Client: The target is orotate phosphoribosyltransferase from an unclassified Cenarchaeum. Its sequence is: MMNPFIDDLKSTKFIDLKDGLYNIIKERVWIKSDKPFKLASGITSSEYFNIKNLGSDGLALAAALLYKMIQKTDTASIGGLESGAIPLSVATSCMSLAQKSTAPLEWFYVRKDIKGHGTGNTIEGRPAPPVMILDDVITSGGSSLKAIRAIKDQNIDYIGTMCVLFRGDKEHKMALEEEGSFQYIFSHNDFQ

The starting design is a 64-residue minibinder: GLKELIDQFREAAKNLDDLGKLFMAFYDIVRIAGPELFEVAVQFLSSQTFESAKAFADAAEAKL

The predicted pose of the binder on its target:
């Protein structure tokens, strides 16, 4: 397994990283049931679909892939809704440091329980514009939309949303695309 | 400084309840202490256990 925090990502092909991550997700994260449940949202129920099983090698590959995708944009910072988006956002920011970017990615997170009634801001960290919202798995998109709204409510330039695995349906995808760009490394269909 | 950040991380890691605060301290440590922490850092990022938090903090402290 290549080590994206040590290897020069400029010389590493996107497809090789993606193939590595695919195998990790297939082996550790998505354990097919005999009868997957299909919800109205298009989400396949997976008592065995556990993103925590990604492991350190899987997280490093995800961060490398997202970093390569982000490098094709003008993104200055990355983040999402606490707490699910935080490890991926931090890992991707760390990847920009490891690759010695001249403009390393800042990271932030949107607090889940903060109202903007004068005591603090709902965004922690460094949401340097323009921002990309990240998440590991997007199903309905509700968490991402909350983070997008928080960013837009503060007049911070928003580019789009990226995730490792999209498990939503067409309506969920369209809702995100109405807000900005939407990209994902894998969709549910990649594992059928 | 680095020692203060490590102390903040250890305090935040006592119950692993506030991942945002924990990862803010974590990131500042990684940025200062440099790339040799990345492997243990990614172990903590992925597992988020008391053991991996301690391992990260211990490795950072060794840089003092």
């Amino acid at each position: 397994m290549m080590n994206p925090f040590i290897d020069d990502l400029k010389s590493t092909k996107f497809i090789d990283l993606k193939d590595g991550l695919y195998n990790i997700i297939k082996e550790r994260v998505w354990i097919k049931s005999d009868k997957p449940f299909k919800l109205a949202s298009g989400i396949t129920s997976s008592e065995y679909f556990n993103i925590k099983n990604l492991g350190s090698d899987g997280l490093a590959l995800a961060a490398a892939l997202l970093y390569k995708m982000i490098q094709k944009t003008d993104t200055a910072s990355i983040g999402g809704l606490e707490s699910g988006a935080i490890p991926l956002s931090v890992a991707t920011s760390c990847m920009s440091l490891a690759q010695k970017s001249t403009a390393p990615l800042e990271w932030f997170y949107v607090r889940k329980d903060i109202k903007g009634h004068g005591t603090g801001n709902t965004i922690e960290g460094r949401p340097a514009p323009p921002v990309m919202i990240l998440d590991d798995v997007i199903t309905s998109g509700g968490s991402s939309l909350k983070a997008i709204r928080a960013i837009k409510d503060q007049n911070i330039d928003y580019i789009g949303t990226m995730c490792v695995l999209f498990r939503g349906d067409k309506e969920h995808k369209m809702a995100l695309e109405e807000e900005g760009s939407f990209q994902y490394i894998f969709s549910h269909n990649d594992f059928q | 400084g680095l020692k203060e950040l490590i102390d903040q991380f250890r305090e935040a890691a006592k119950n692993l309840d506030d991942l945002g605060k924990l990862f803010m301290a974590f990131y500042d440590i990684v940025r200062i202490a440099g790339p040799e922490l990345f492997e243990v850092a990614v172990q903590f990022l992925s597992s988020q256990t008391f053991e991996s938090a301690k391992a990260f903090a211990d490795a950072a402290e060794a840089k003092l």

What is the site like?

Consultant: It is a largely hydrophobic surface of helices, a strand and nearby loops. The binder's second helix lies against target I86, V90, L97 and W107, and its third against target F5, S56 and A91. All structures and outcomes here are computed, not measured.

Client: The first trial changes the binder's D to T at position 28, R to M at 31, V to W at 42 and Q to M at 48. What happens to complex formation?

Consultant: It is predicted to be strongly disfavoured, so the start remains the incumbent, our best so far. Binder V42 sits against target F5 and S56, and tryptophan may be too large there. But the variant has no reliable placement, and any of the four edits could contribute.

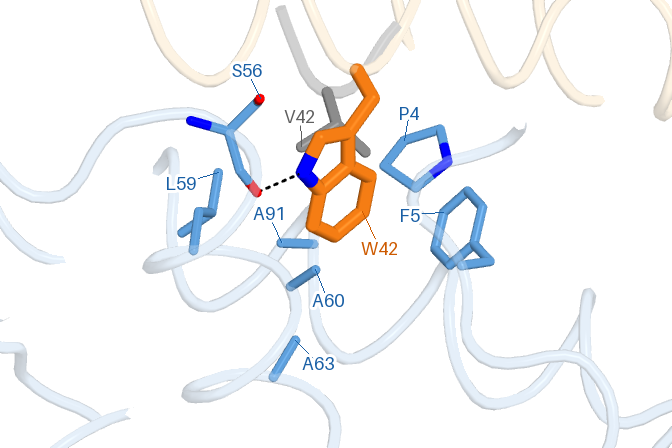
V to W at position 42 near target F5, S56 and A60, with the old side chain gray, the new one orange and target residues blue. Throughout, dashed lines are the polar contacts of just the one model drawn; the text counts only contacts that most of the models share.

Client: Do A to L at position 25 and V to F at 42 compromise recognition?

Consultant: No, predicted recognition improves, and both edits carry forward. Binder F42 keeps target F5 and trades S56 for L59, A60, A91 and C94. Binder L25 makes no steady target contact, though it might support the fold. Neither edit can be credited alone.

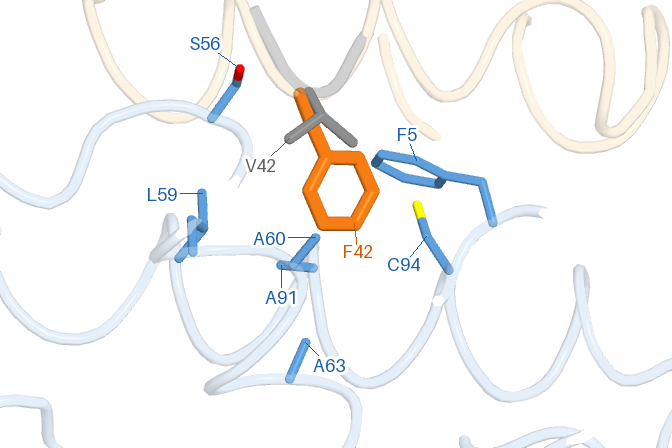
V to F at position 42, among target F5, L59, A60, A91 and C94.

Client: Does G to K at position 20 improve or worsen binding?

Consultant: It worsens predicted binding, and the incumbent stays. In the second helix, G20 grazes target I86, W107 and Y109. Lysine rests against I86 and Y109 and forms a salt bridge with target E82, but fitting a long, charged chain there may cost more than it returns.

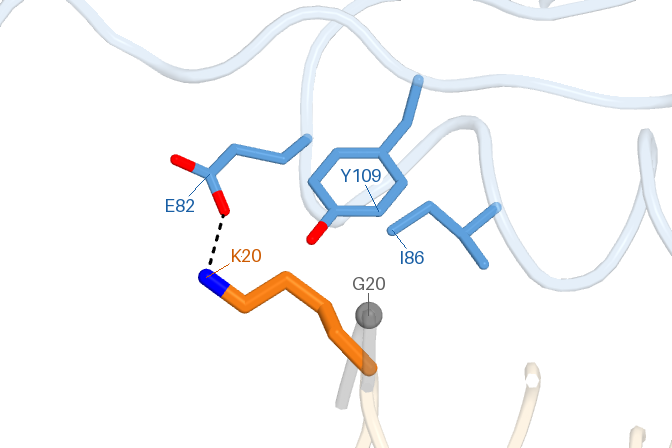
G to K at position 20, beside target E82, I86 and Y109.

Client: Do D to I at position 18, L to S at 19, F to L at 26 and Q to N at 43 weaken the interaction?

Consultant: No, it is predicted to tighten, giving a new incumbent. Loop residues I18 and S19 have no steady target contact, L26 touches target V90 less than phenylalanine does, and position 43 still skims target S56. The gains lie elsewhere: binder Y27, R31 and L45 reach target V90, L97 and L59, respectively. Perhaps the helices settle better, but no single edit is isolated.

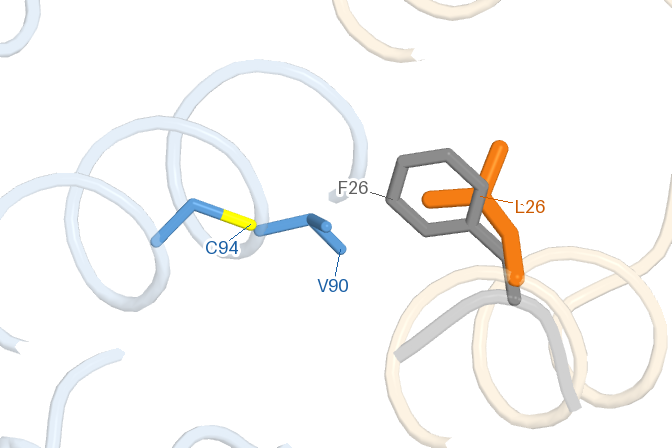
F to L at position 26, near target V90 and C94.

Client: Does G to F at position 20 strengthen or weaken the complex?

Consultant: It weakens the modelled complex greatly and is dropped. The ring meets target W107, Y109, E124 and G125, while binder M24 loses Y109 and E124, and binder F23 loses target P87. As with lysine, the likely problem is too little room.

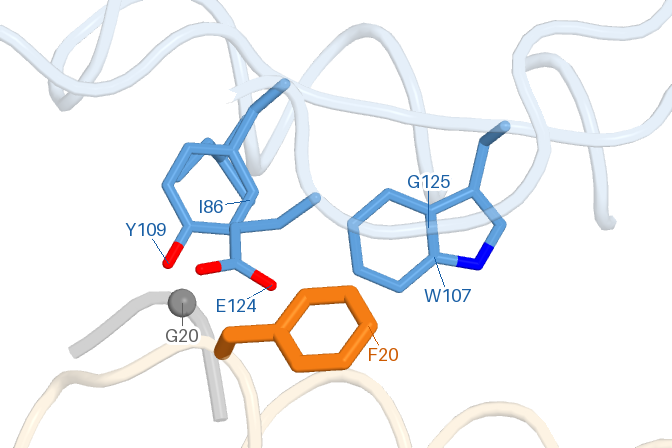
G to F at position 20, beside target W107, Y109, E124 and G125.

Client: What do you predict for complex formation with L to I at position 45?

Consultant: It should be about unaffected, so the incumbent stays. This third-helix position keeps target L59, P87 and V90 and loses A91. A similarly sized aliphatic side chain seems to serve equally well.

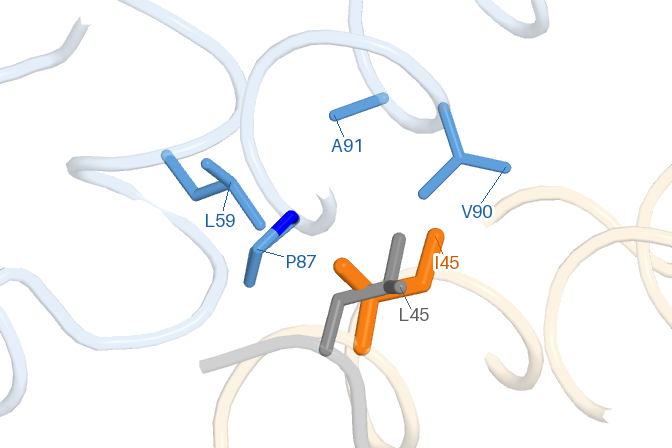
L to I at position 45, among target L59, P87, V90 and A91.

Client: Is recognition compromised by F to I at position 23, Y to K at 27, F to K at 42 and N to H at 43?

Consultant: Yes, severely in the prediction, and none is kept. In the incumbent, F23 covers target I86, P87 and W107, Y27 hydrogen-bonds to target S93, and F42 lies among mostly nonpolar residues. The variant finds no dependable position, plausibly because burying two lysines is costly.

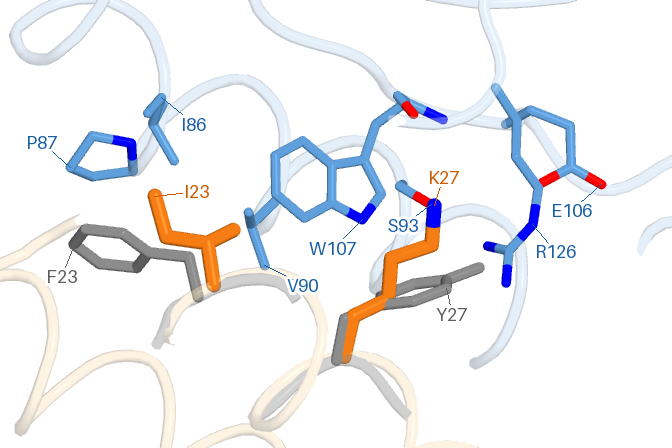
Y to K at position 27 and F to I at 23, laid onto the earlier design's pose near target I86, V90, S93 and W107.

Client: Does F to V at position 42 weaken the interaction?

Consultant: No, the computed interaction tightens, and this becomes the incumbent. Valine keeps target S56, L59 and A60, gives up A91, C94 and M95, and reaches F5. Binder Y27 gains a hydrogen bond to the backbone of target L105, and binder V30 meets target C94. The smaller residue may let the helices seat better. The earlier gain with phenylalanine could therefore reflect its companion L25, or the different surrounding sequence.

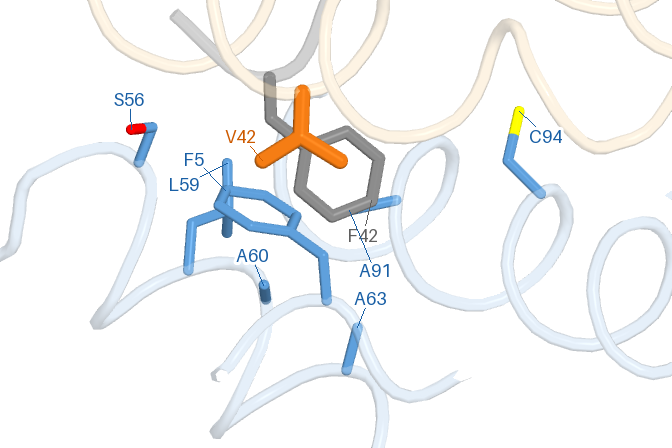
F to V at position 42, among target F5, S56, L59 and A60.

Client: Do M to L at position 24 and L to F at 45 strengthen or weaken the complex?

Consultant: They are expected to weaken it, so the incumbent holds. Binder L24 keeps target W107 and G125 and adds Y109, while F45 trades target P87 for C94. The salt bridge from binder R31 to target E106 disappears. The ring may shift the binder, though its effect is not isolated.

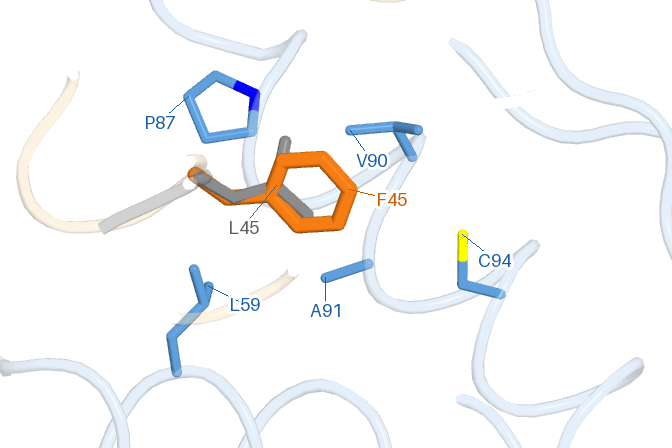
L to F at position 45, near target P87, V90, A91 and C94.

Client: How does complex formation respond to Y to T at position 27, R to A at 31, E to K at 39 and L to A at 45?

Consultant: It is predicted to stay about the same, and the incumbent remains. Binder T27 hydrogen-bonds to target W107 instead of L105, A31 keeps target L97 without the salt bridge, K39 still meets target F5, and A45 retains only target P87. Binder F38 and V42 gain target A60 and A91, respectively, which may offset the losses.

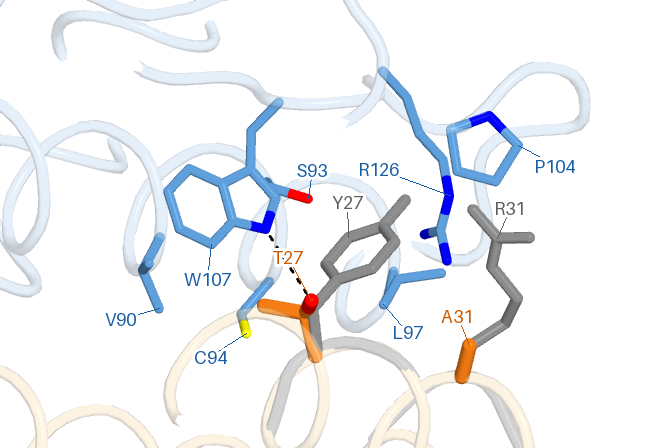
Y to T at position 27 and R to A at 31, near target V90, L97 and W107.

Client: Does L to Y at position 45 compromise recognition?

Consultant: Yes, predicted recognition suffers greatly, so leucine stays. Tyrosine loses target P87, V90 and A91 and rests only on L59. Its large ring and polar hydroxyl probably fit this nonpolar patch poorly.

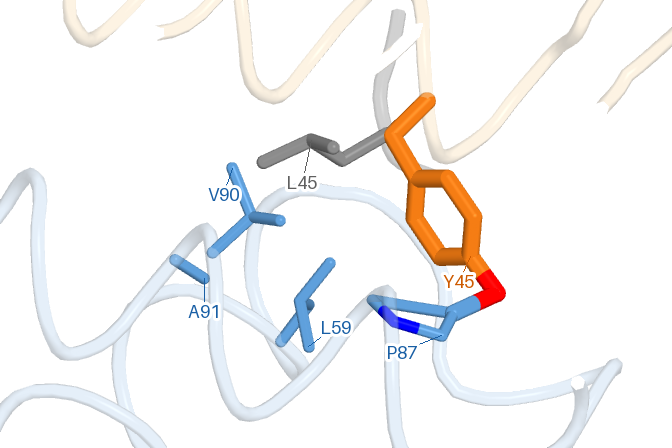
L to Y at position 45, near target L59, P87, V90 and A91.

Client: Do D to P at position 28 and F to Q at 38 improve or worsen binding?

Consultant: They sharply worsen predicted binding and are discarded. In the incumbent, D28 pairs with target R126, and F38 nestles among target F5, C94, M95 and A98. The variant cannot be placed with confidence. Proline may disrupt the second helix, and glutamine removes a hydrophobic ring; either could be responsible.

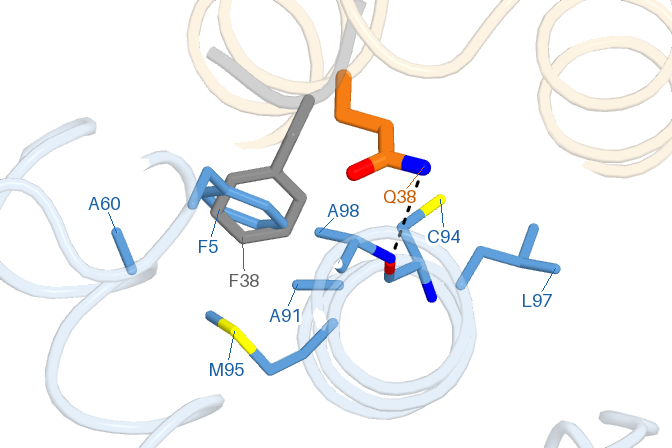
F to Q at position 38, among target F5, C94, M95 and A98.

Client: Does E to K at position 39, alone, weaken the interaction?

Consultant: No, the modelled interaction is essentially unaffected, and the incumbent stands. Both side chains lean on target F5, presumably through their hydrocarbon stems, so the sign of the charge seems unimportant.

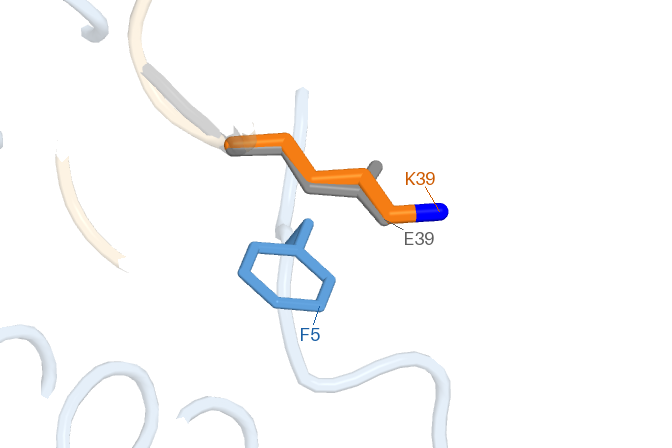
E to K at position 39, beside target F5.

Client: Do E to W at position 39 and L to R at 45 strengthen or weaken the complex?

Consultant: They weaken it greatly in the prediction, and neither is kept. Binder E39 ordinarily touches target F5, and L45 covers target P87, V90 and A91, but no trustworthy arrangement emerges for the variant. Arginine's bulk and charge on that patch are a likely cause, though tryptophan may contribute.

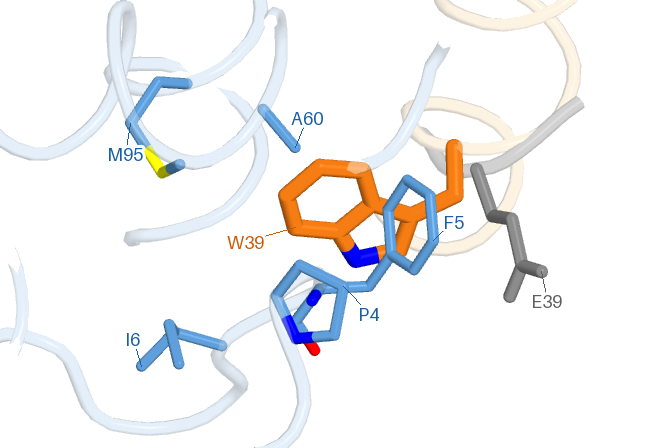
E to W at position 39, laid onto the earlier design's pose near target P4, F5 and I6.

Client: What is the outlook for complex formation with G to H at position 20, R to Y at 31, N to Q at 43 and L to F at 45?

Consultant: It is predicted to be strongly disfavoured, leaving the incumbent in place. Binder H20 gains a hydrogen bond to target E82, but Y31 lacks the salt bridge to target E106, Q43 loses the hydrogen bond to target S56, and F45 again trades target P87 for C94. Crowding at positions 20 and 45 would fit the earlier trials.

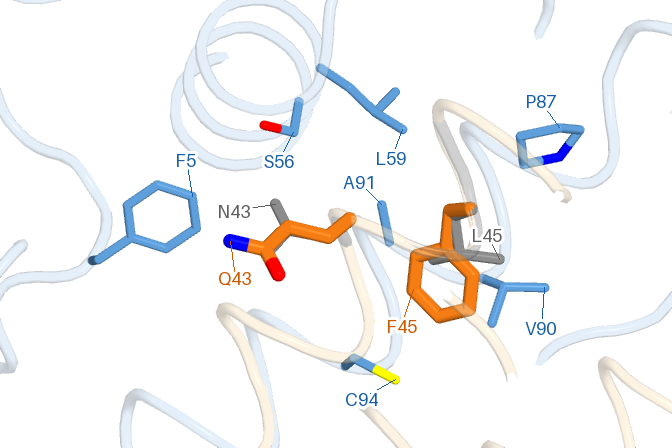
L to F at position 45 and N to Q at 43, near target S56, P87, V90 and C94.

Client: Which design is best overall?

Consultant: The incumbent from the eighth trial, predicted to bind far better than the start: GLKELIDQFREAAKNLDISGKLFMLLYDIVRIAGPELFEVAVNFLSSQTFESAKAFADAAEAKL

It differs from the start by I18, S19, L25, L26 and N43. Of these, only N43 makes a firm target contact, so direct contacts explain little of the gain.

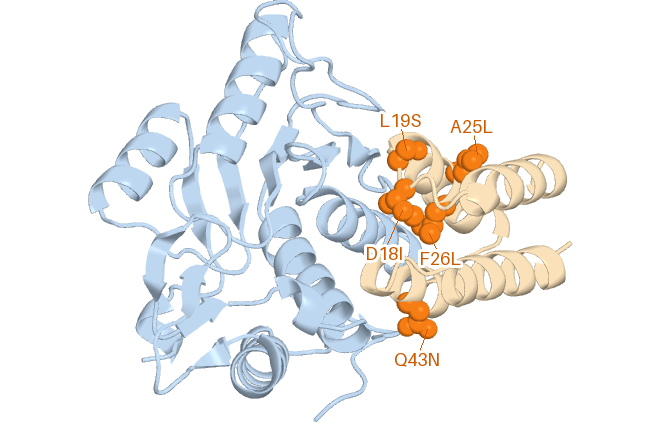
The whole final complex, with the target pale blue, the binder pale orange and side chains that differ from the start as orange spheres.

Client: What does this target want from a binder?

Consultant: The predictions favour a hydrophobic face across two helices. On the second, F23, M24 and Y27 gather around target W107, and V30 meets target C94 and L97. On the third, aromatic F38 and compact V42 flank target F5, while position 45 suits leucine or isoleucine against target P87 and V90.

Polar contacts border this face: binder D28 and R31 pair with target R126 and E106, and binder N43 and S46 hydrogen-bond to target S56. Position 39 accepts either charge, and smaller residues at 27, 31 and 45 are tolerated in one combination.

The predictions favour keeping glycine at 20 and avoiding aromatic rings at 45. Less certainly, since those edits come in groups, they argue against charges at 27, 42 or 45, tryptophan at 42, a polar residue at 38 and proline within the second helix.